# Mutating a nanobody against mannose-1-phosphate guanylyltransferase

The target is mannose-1-phosphate guanylyltransferase from Bacteroidota, possibly just one domain of it.

Target sequence: MKPELKYIELKSGFGDTGPAWIGMAEFSKSGRTVYFNGKALKNSNAQGIAGNYYDIESGDEYWVSGIKKNGTDRHWAGGGKVMIDRNVVDLYLSLVDFNMLDKNRFDLVDILPTEKQKFAELENQKLN

Starting nanobody, numbered sequentially rather than by an antibody scheme: QVQLQESGGGLVQPGGSLRLSCAASGSIFGLLYMGWYRQPPGKQREWVATIVGGGLAFYADSVKGRFAISRDNAKNTVYLQMNDLKPEDTAVYYCNAETKYSESWGQGTQVTVSS

Predicted complex (target, then binder):
Amino acid sequence: MKPELKYIELKSGFGDTGPAWIGMAEFSKSGRTVYFNGKALKNSNAQGIAGNYYDIESGDEYWVSGIKKNGTDRHWAGGGKVMIDRNVVDLYLSLVDFNMLDKNRFDLVDILPTEKQKFAELENQKLN
Amino acid sequence: QVQLQESGGGLVQPGGSLRLSCAASGSIFGLLYMGWYRQPPGKQREWVATIVGGGLAFYADSVKGRFAISRDNAKNTVYLQMNDLKPEDTAVYYCNAETKYSESWGQGTQVTVSS
């Protein structure tokens, strides 16, 4: 499954005000695991309280979604800037209906590729 | 309405190399992703490699280290350099492009790896 630009928000402990990112997400072969920002997030299969994914190490719930063309991925009643990977800004601006980032809404960050191999044993433990 | 034309497929022995090309034309504004998929005989189409607007490249695990995707923006062309080819790489290879509004596919080029 090809990598895709995603909106990713930490829900555990925050509601709609948690840290949020826009960056390239990688996927497991099945598409059930999302690798992002040093984490492996597994689809909660509608069993989550606040999110649709959970971090397999910490259990924290995350919201993971595609990018809205109008740039309203963060809930309007929520808060805080969205951290966007510096390397995907041009891709993001090609997707949305505006041509520059609002510094009041976005922070530029560097998001390192996730090493998927470090999660292979943890992901396989439930199969045994 | 992006139009895609693949070329460079053929017959090659195991361990050999091929370079696929995909020329994009038409309404190329808003190109987000260009890449390659393949359909092995009797199997579903599978993702191979993708290049995004900033030049970042991504690969399926089965081809990582052997295949390299690149882009020539002046020619609106994407290449797939395939090295150390194996019989399992035998497939019809499809170029794919995604814009903000649509997805486009080429007609495919056959790659056959056989002794």

All the structures and changes in binding described here come from computation, and none is a measurement.

## F58E

The first candidate puts glutamate in place of the nanobody's F58, a CDR2 residue that rests against target P3, M24 and E26. One would expect it to bind far more weakly than its parent, the best design so far, which here is the starting sequence.

The model finds no reliable way to seat this variant on the target. Glutamate probably suits the nonpolar P3 and M24 poorly, and it would also bring a negative charge close to target E26. F58 stays.

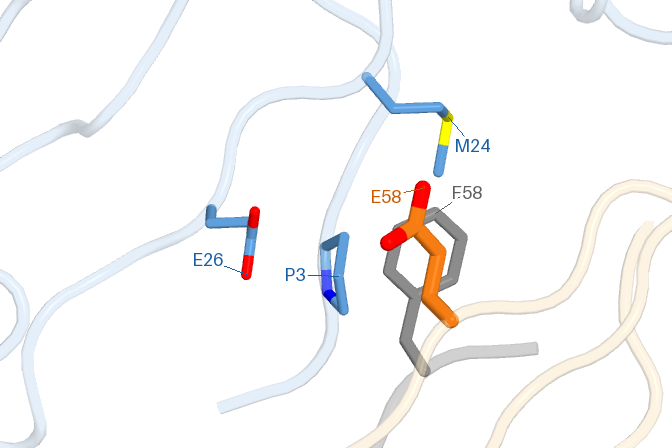
F58E beside target P3, M24 and E26, with the old side chain in gray, the new one in orange and the target's residues in blue. These views use one predicted model apiece and draw its polar contacts as dashes; some don't hold up in repeat predictions, and the text doesn't count them.

## L32I and Y33W

Both mutations fall in CDR1. The nanobody's L32 leans on target helix residues L91, S94 and L95, while its Y33 touches target K2, M24 and L91 and hydrogen bonds to the backbone of L5. Given this pair, the model expects diminished binding.

The complex is too uncertain to read contacts from. Tryptophan is bulkier than tyrosine and lacks its hydroxyl, and isoleucine branches closer to the backbone than leucine. Either could disturb the fit, and neither is kept.

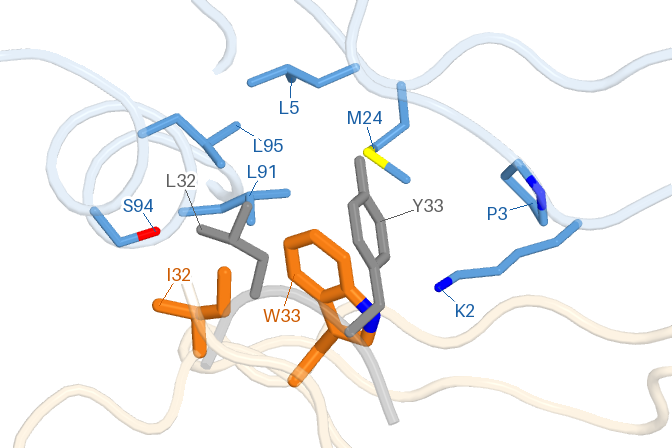
L32I and Y33W with target K2, L5, M24, L91, S94 and L95.

## L32P and Y33F

Next, the same CDR1 positions become proline and phenylalanine, replacing the leucine on the target helix and the tyrosine that reaches target L5. The predicted verdict is a loss.

Again no dependable binding geometry emerges. Phenylalanine keeps the ring but cannot donate tyrosine's hydrogen bond, while proline restricts the loop's backbone. The two effects cannot be separated, and the parent stands.

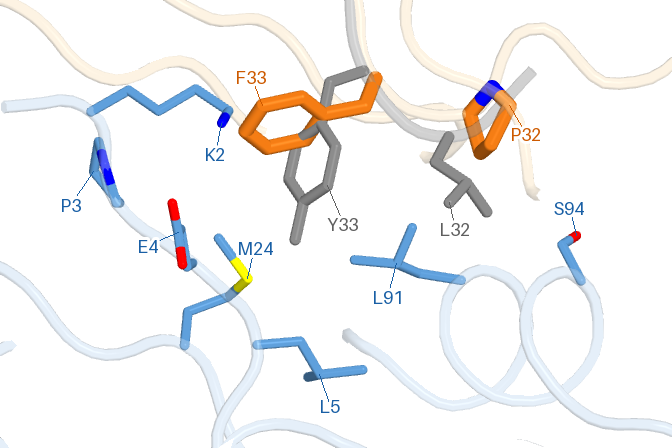
L32P and Y33F, laid onto the parent's pose, near target K2, L5, M24, L91 and S94.

## T50Q and E98Q

The nanobody's T50, in CDR2, only grazes target K2, while its E98, in CDR3, forms a salt bridge with that lysine. Changing both to glutamine is predicted to compromise affinity severely.

The model cannot place this candidate with confidence. Neutralizing E98 removes the lysine's charge partner, and a longer side chain at 50 may crowd the same spot. Either or both could be responsible, and both are dropped.

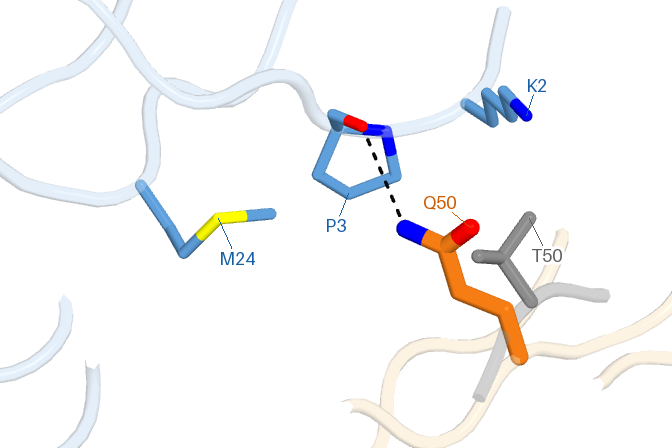
T50Q with target K2, P3 and M24.

## L56Y and F58L

This candidate changes the nanobody's L56, which just brushes target N87, along with F58, the ring against target P3, M24 and E26. Its predicted binding strength is higher than the parent's.

Y56 now lies against N87 and V88 on the target helix, and L58 keeps P3 and M24 while letting go of E26. Elsewhere, the nanobody's K64 is no longer near the like-charged target K116, although its K100 loses a salt bridge to target D97. Tyrosine plausibly covers surface that leucine hardly reached, while leucine at 58 preserves the nonpolar contact. The credit belongs to the pair, and this becomes the parent.

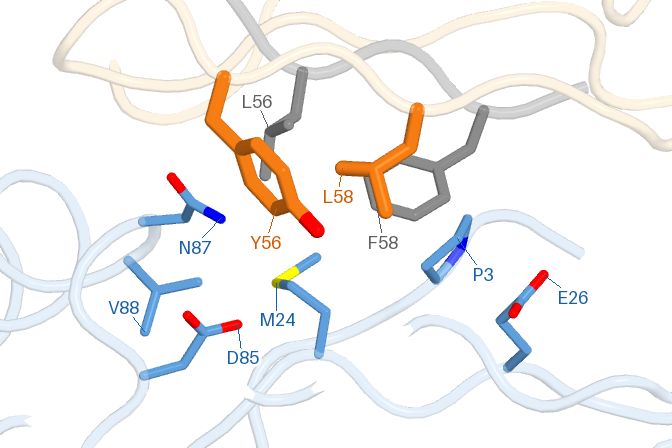
L56Y and F58L with target P3, M24, E26, N87 and V88.

## Y33F and Y56I

In the new parent, the nanobody's Y33 touches target K2 and L91 and bonds to the L5 backbone, while its Y56 covers target N87 and V88. With phenylalanine and isoleucine in their places, one would expect much weaker binding.

No trustworthy complex comes out of the prediction. The candidate gives up both the hydroxyl at 33 and the ring at 56, and either might matter. Both tyrosines stay.

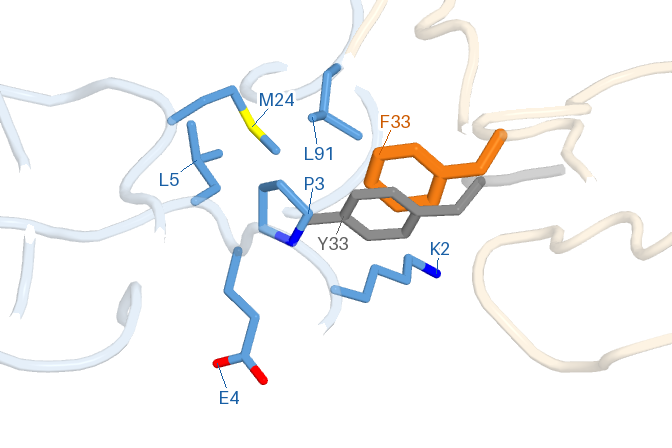
Y33F among target K2, P3, E4, L5, M24 and L91.

## Y33K and Y56M

Here lysine replaces the nanobody tyrosine beside target K2, L5 and L91, and methionine replaces the one on target N87 and V88. Given these mutations, the model expects sharply diminished binding.

It cannot settle on a bound arrangement. Lysine at 33 would put a positive charge near target K2, and flexible methionine may be a poor substitute for a flat ring. The parent is unchanged.

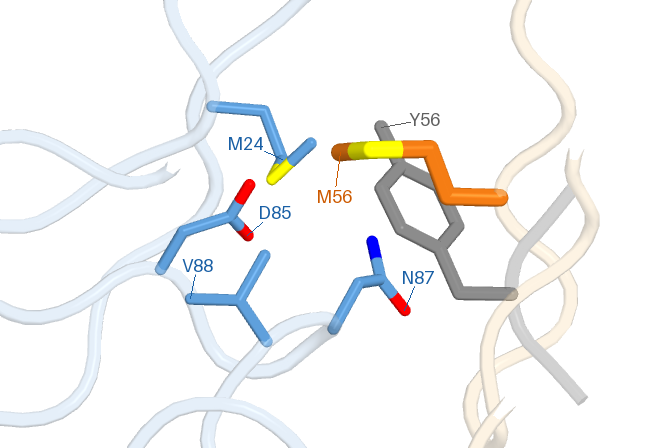
Y56M near target M24, D85, N87 and V88.

## A57K

The nanobody's A57 sits in CDR2 between two interface residues but has no lasting contact with the target. With lysine there, the computed verdict is a loss.

K57 makes no consistent contact either, so the contacts do not explain the result. Alanine stays.

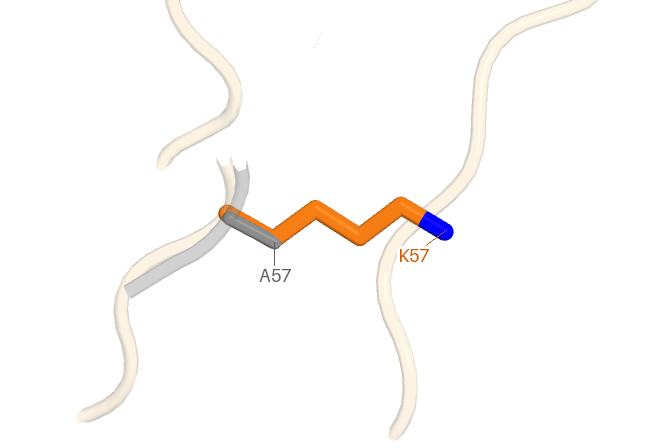
A57K, with no target residue close enough to be drawn.

## G53L

The nanobody's G53, also in CDR2, only skims target N87 and D90. The G53L mutation is predicted to boost affinity.

The leucine settles against D90 and L91 on the target helix. There are costs: the nanobody's L32 loses target S94, Y56 loses target V88, K100 loses target K69, and K64 is back near target K116. Adding nonpolar surface beside L91, where glycine offered no side chain, apparently outweighs them. This single mutation is carried into the new parent.

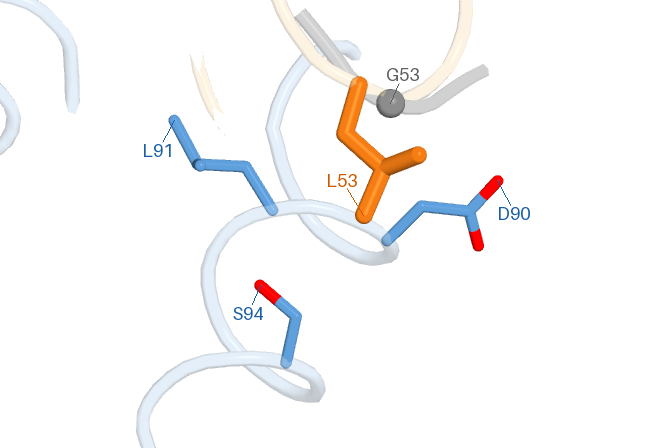
G53L beside target D90, L91 and S94.

## Y56L and L58D

The nanobody's Y56 now touches target M24 and N87, and its L58 touches target P3 and M24. With leucine restored at 56 and aspartate at 58, predicted binding strength is lower than the parent's.

L56 keeps M24 but loses N87. D58 keeps P3, loses M24 and sits against the like-charged target E26. New contacts elsewhere, from the nanobody's Y33 to target E4 and from K100 to target K69 and the L95 backbone, do not make up the difference. Repulsion at 58 would agree with the F58E result, though losing the ring at 56 may contribute too. Neither mutation is kept.

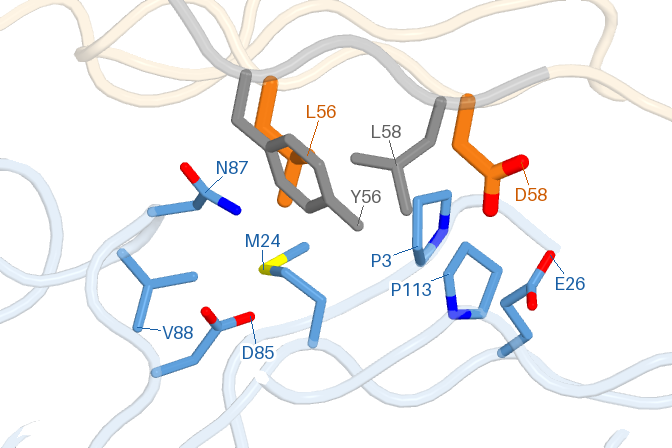
Y56L and L58D with target P3, M24, E26, N87 and V88.

## T50D

This candidate places aspartate at the nanobody's position 50, where threonine has only glancing contact with target K2. One would expect it to bind far more weakly than the parent.

D50 does form a salt bridge with K2, but framework residue W47 loses its contact with target M1. The lysine already pairs with the nanobody's E98, so a second carboxylate may add little while being costly to shield from water. A new salt bridge is no guarantee of a better interface. T50 stays.

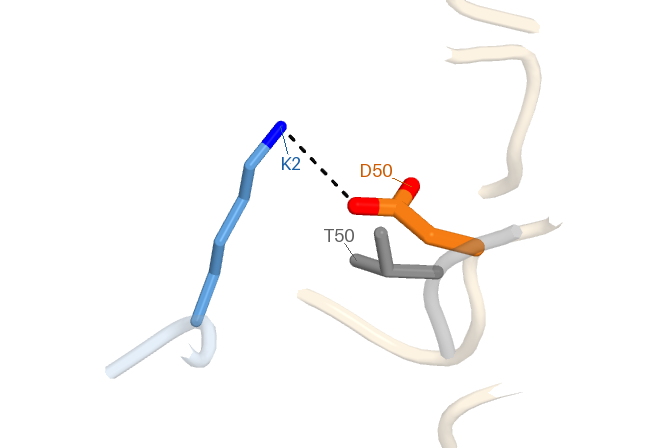
T50D next to target K2.

## G54L and Y59S

In CDR2, the nanobody's G54 lightly touches target D90, and its Y59 does the same with target E26. Given leucine and serine at these positions, the model expects greatly diminished binding.

L54 lies against D90, and S59 has no steady partner. The nanobody's Y56 regains target V88, K100 picks up target K69 and the L95 backbone, and K64 leaves target K116, but L53 loses target L91. The loop may need glycine's flexibility at 54 to position L53, or the ring at 59 may support the nanobody's own fold. Both mutations are discarded.

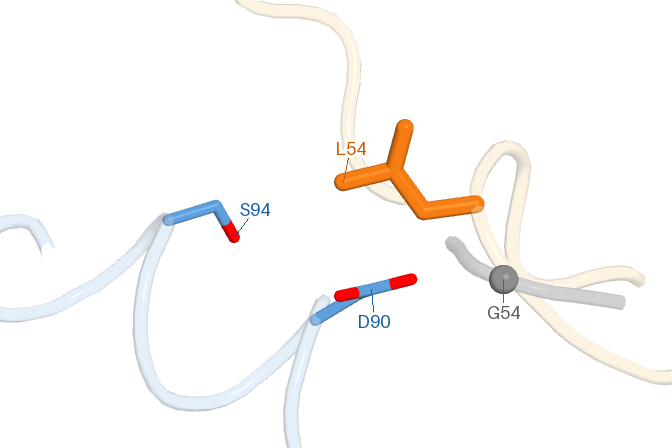
G54L near target D90 and S94.

## V52I and Y101T

The nanobody's V52, in CDR2, rests on target L91, while its Y101, in CDR3, has no persistent target contact. For isoleucine and threonine together, the predicted verdict is a gain.

I52 keeps L91 and also reaches target M24 and V88, and the nanobody's K64 is no longer close to target K116. T101 has no regular target partner. Isoleucine's extra carbon plausibly fills nonpolar space between the target's strand and helix, although no candidate separates that from the change at 101. Both mutations go into the new parent.

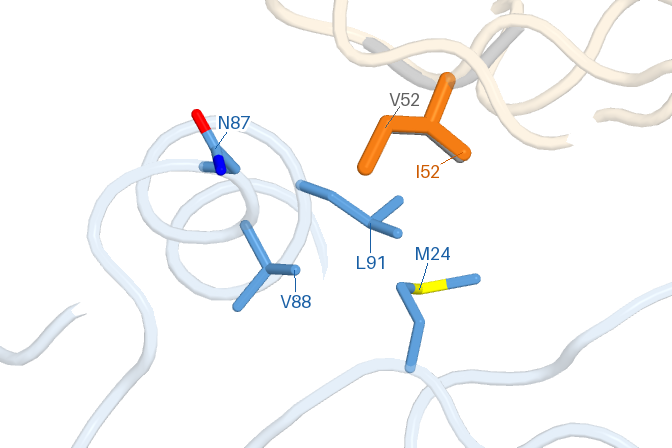
V52I among target M24, N87, V88 and L91.

## A57K on the updated parent

Lysine again replaces the nanobody's A57, which still has no stable contact with the target. This time the mutation is predicted to leave affinity about where it was.

K57 again finds no partner, and the contacts do not show why the earlier penalty is absent. It offers no predicted benefit on either parent and is left out.

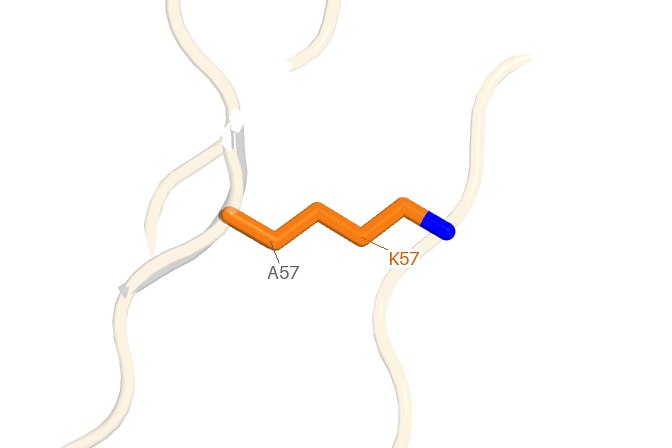
A57K on the updated parent, with no target residue near enough to show.

## Y56N

The nanobody's Y56 spans target M24 and N87. With asparagine in its place, predicted binding strength is lower than the parent's.

N56 touches and hydrogen bonds to N87 but does not reach M24. The nanobody's I52 also loses M24, and its Y33 loses target K2, although T50 now presses against that lysine. The hydrogen bond seems a poor trade for the ring's broader coverage. Y56 stays.

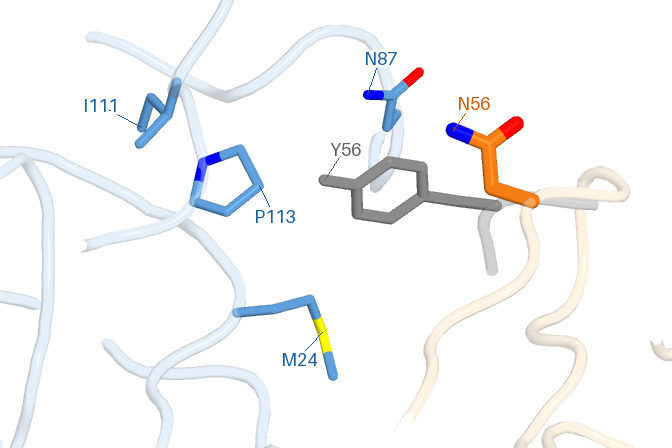
Y56N with target M24, N87, I111 and P113.

## The resulting design

The best design overall carries V52I, G53L, L56Y, F58L and Y101T. It is predicted to bind far better than the starting nanobody, and its interface is modelled with confidence.

Final sequence: QVQLQESGGGLVQPGGSLRLSCAASGSIFGLLYMGWYRQPPGKQREWVATIILGGYALYADSVKGRFAISRDNAKNTVYLQMNDLKPEDTAVYYCNAETKTSESWGQGTQVTVSS

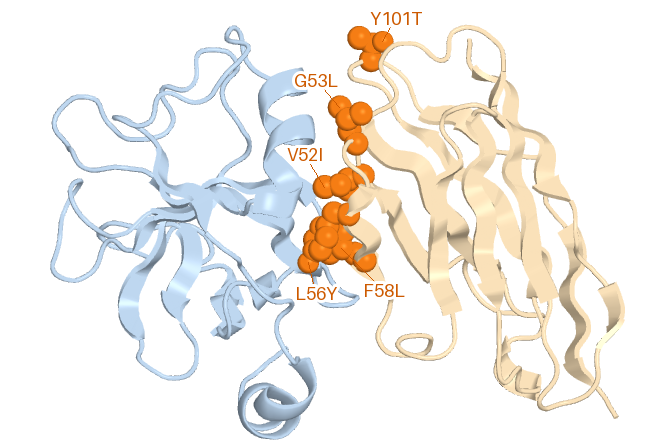
The final complex, with the target in pale blue, the nanobody in pale orange and side chains that differ from the start as orange spheres.

## What this target wants from a binder

The predictions favor a CDR2 that covers the largely nonpolar patch formed by target P3, M24, V88 and L91. On the nanobody, that means isoleucine at 52 reaching between strand and helix, leucine at 53 against target D90 and L91, an aromatic ring at 56 across target M24 and N87, and a hydrophobic residue such as leucine at 58. Among the gains, only G53L is tested alone, though Y56N independently supports the tyrosine.

Around this core, the nanobody's L32 and Y33 hold target L91, and Y33 also touches target K2. Every candidate that replaces Y33 is predicted to bind worse, though always with a second mutation. The nanobody's W47 covers the target's N-terminus, E98 and D61 form salt bridges with target K2 and K116 respectively, and K100 meets the target helix at S94 and L95. Position 98 appears to want its negative charge, though that too rests on a paired change.

The predictions disfavor acidic side chains at nanobody position 58, next to target E26, and at position 50, where the small, neutral threonine does best of those tried. They also argue against a short polar residue at 56 and against changing G54 and Y59 together, and they show no benefit from lysine at 57. Overall, they favor extending well-fitted nonpolar contact while keeping the charge pairs at target K2 and K116.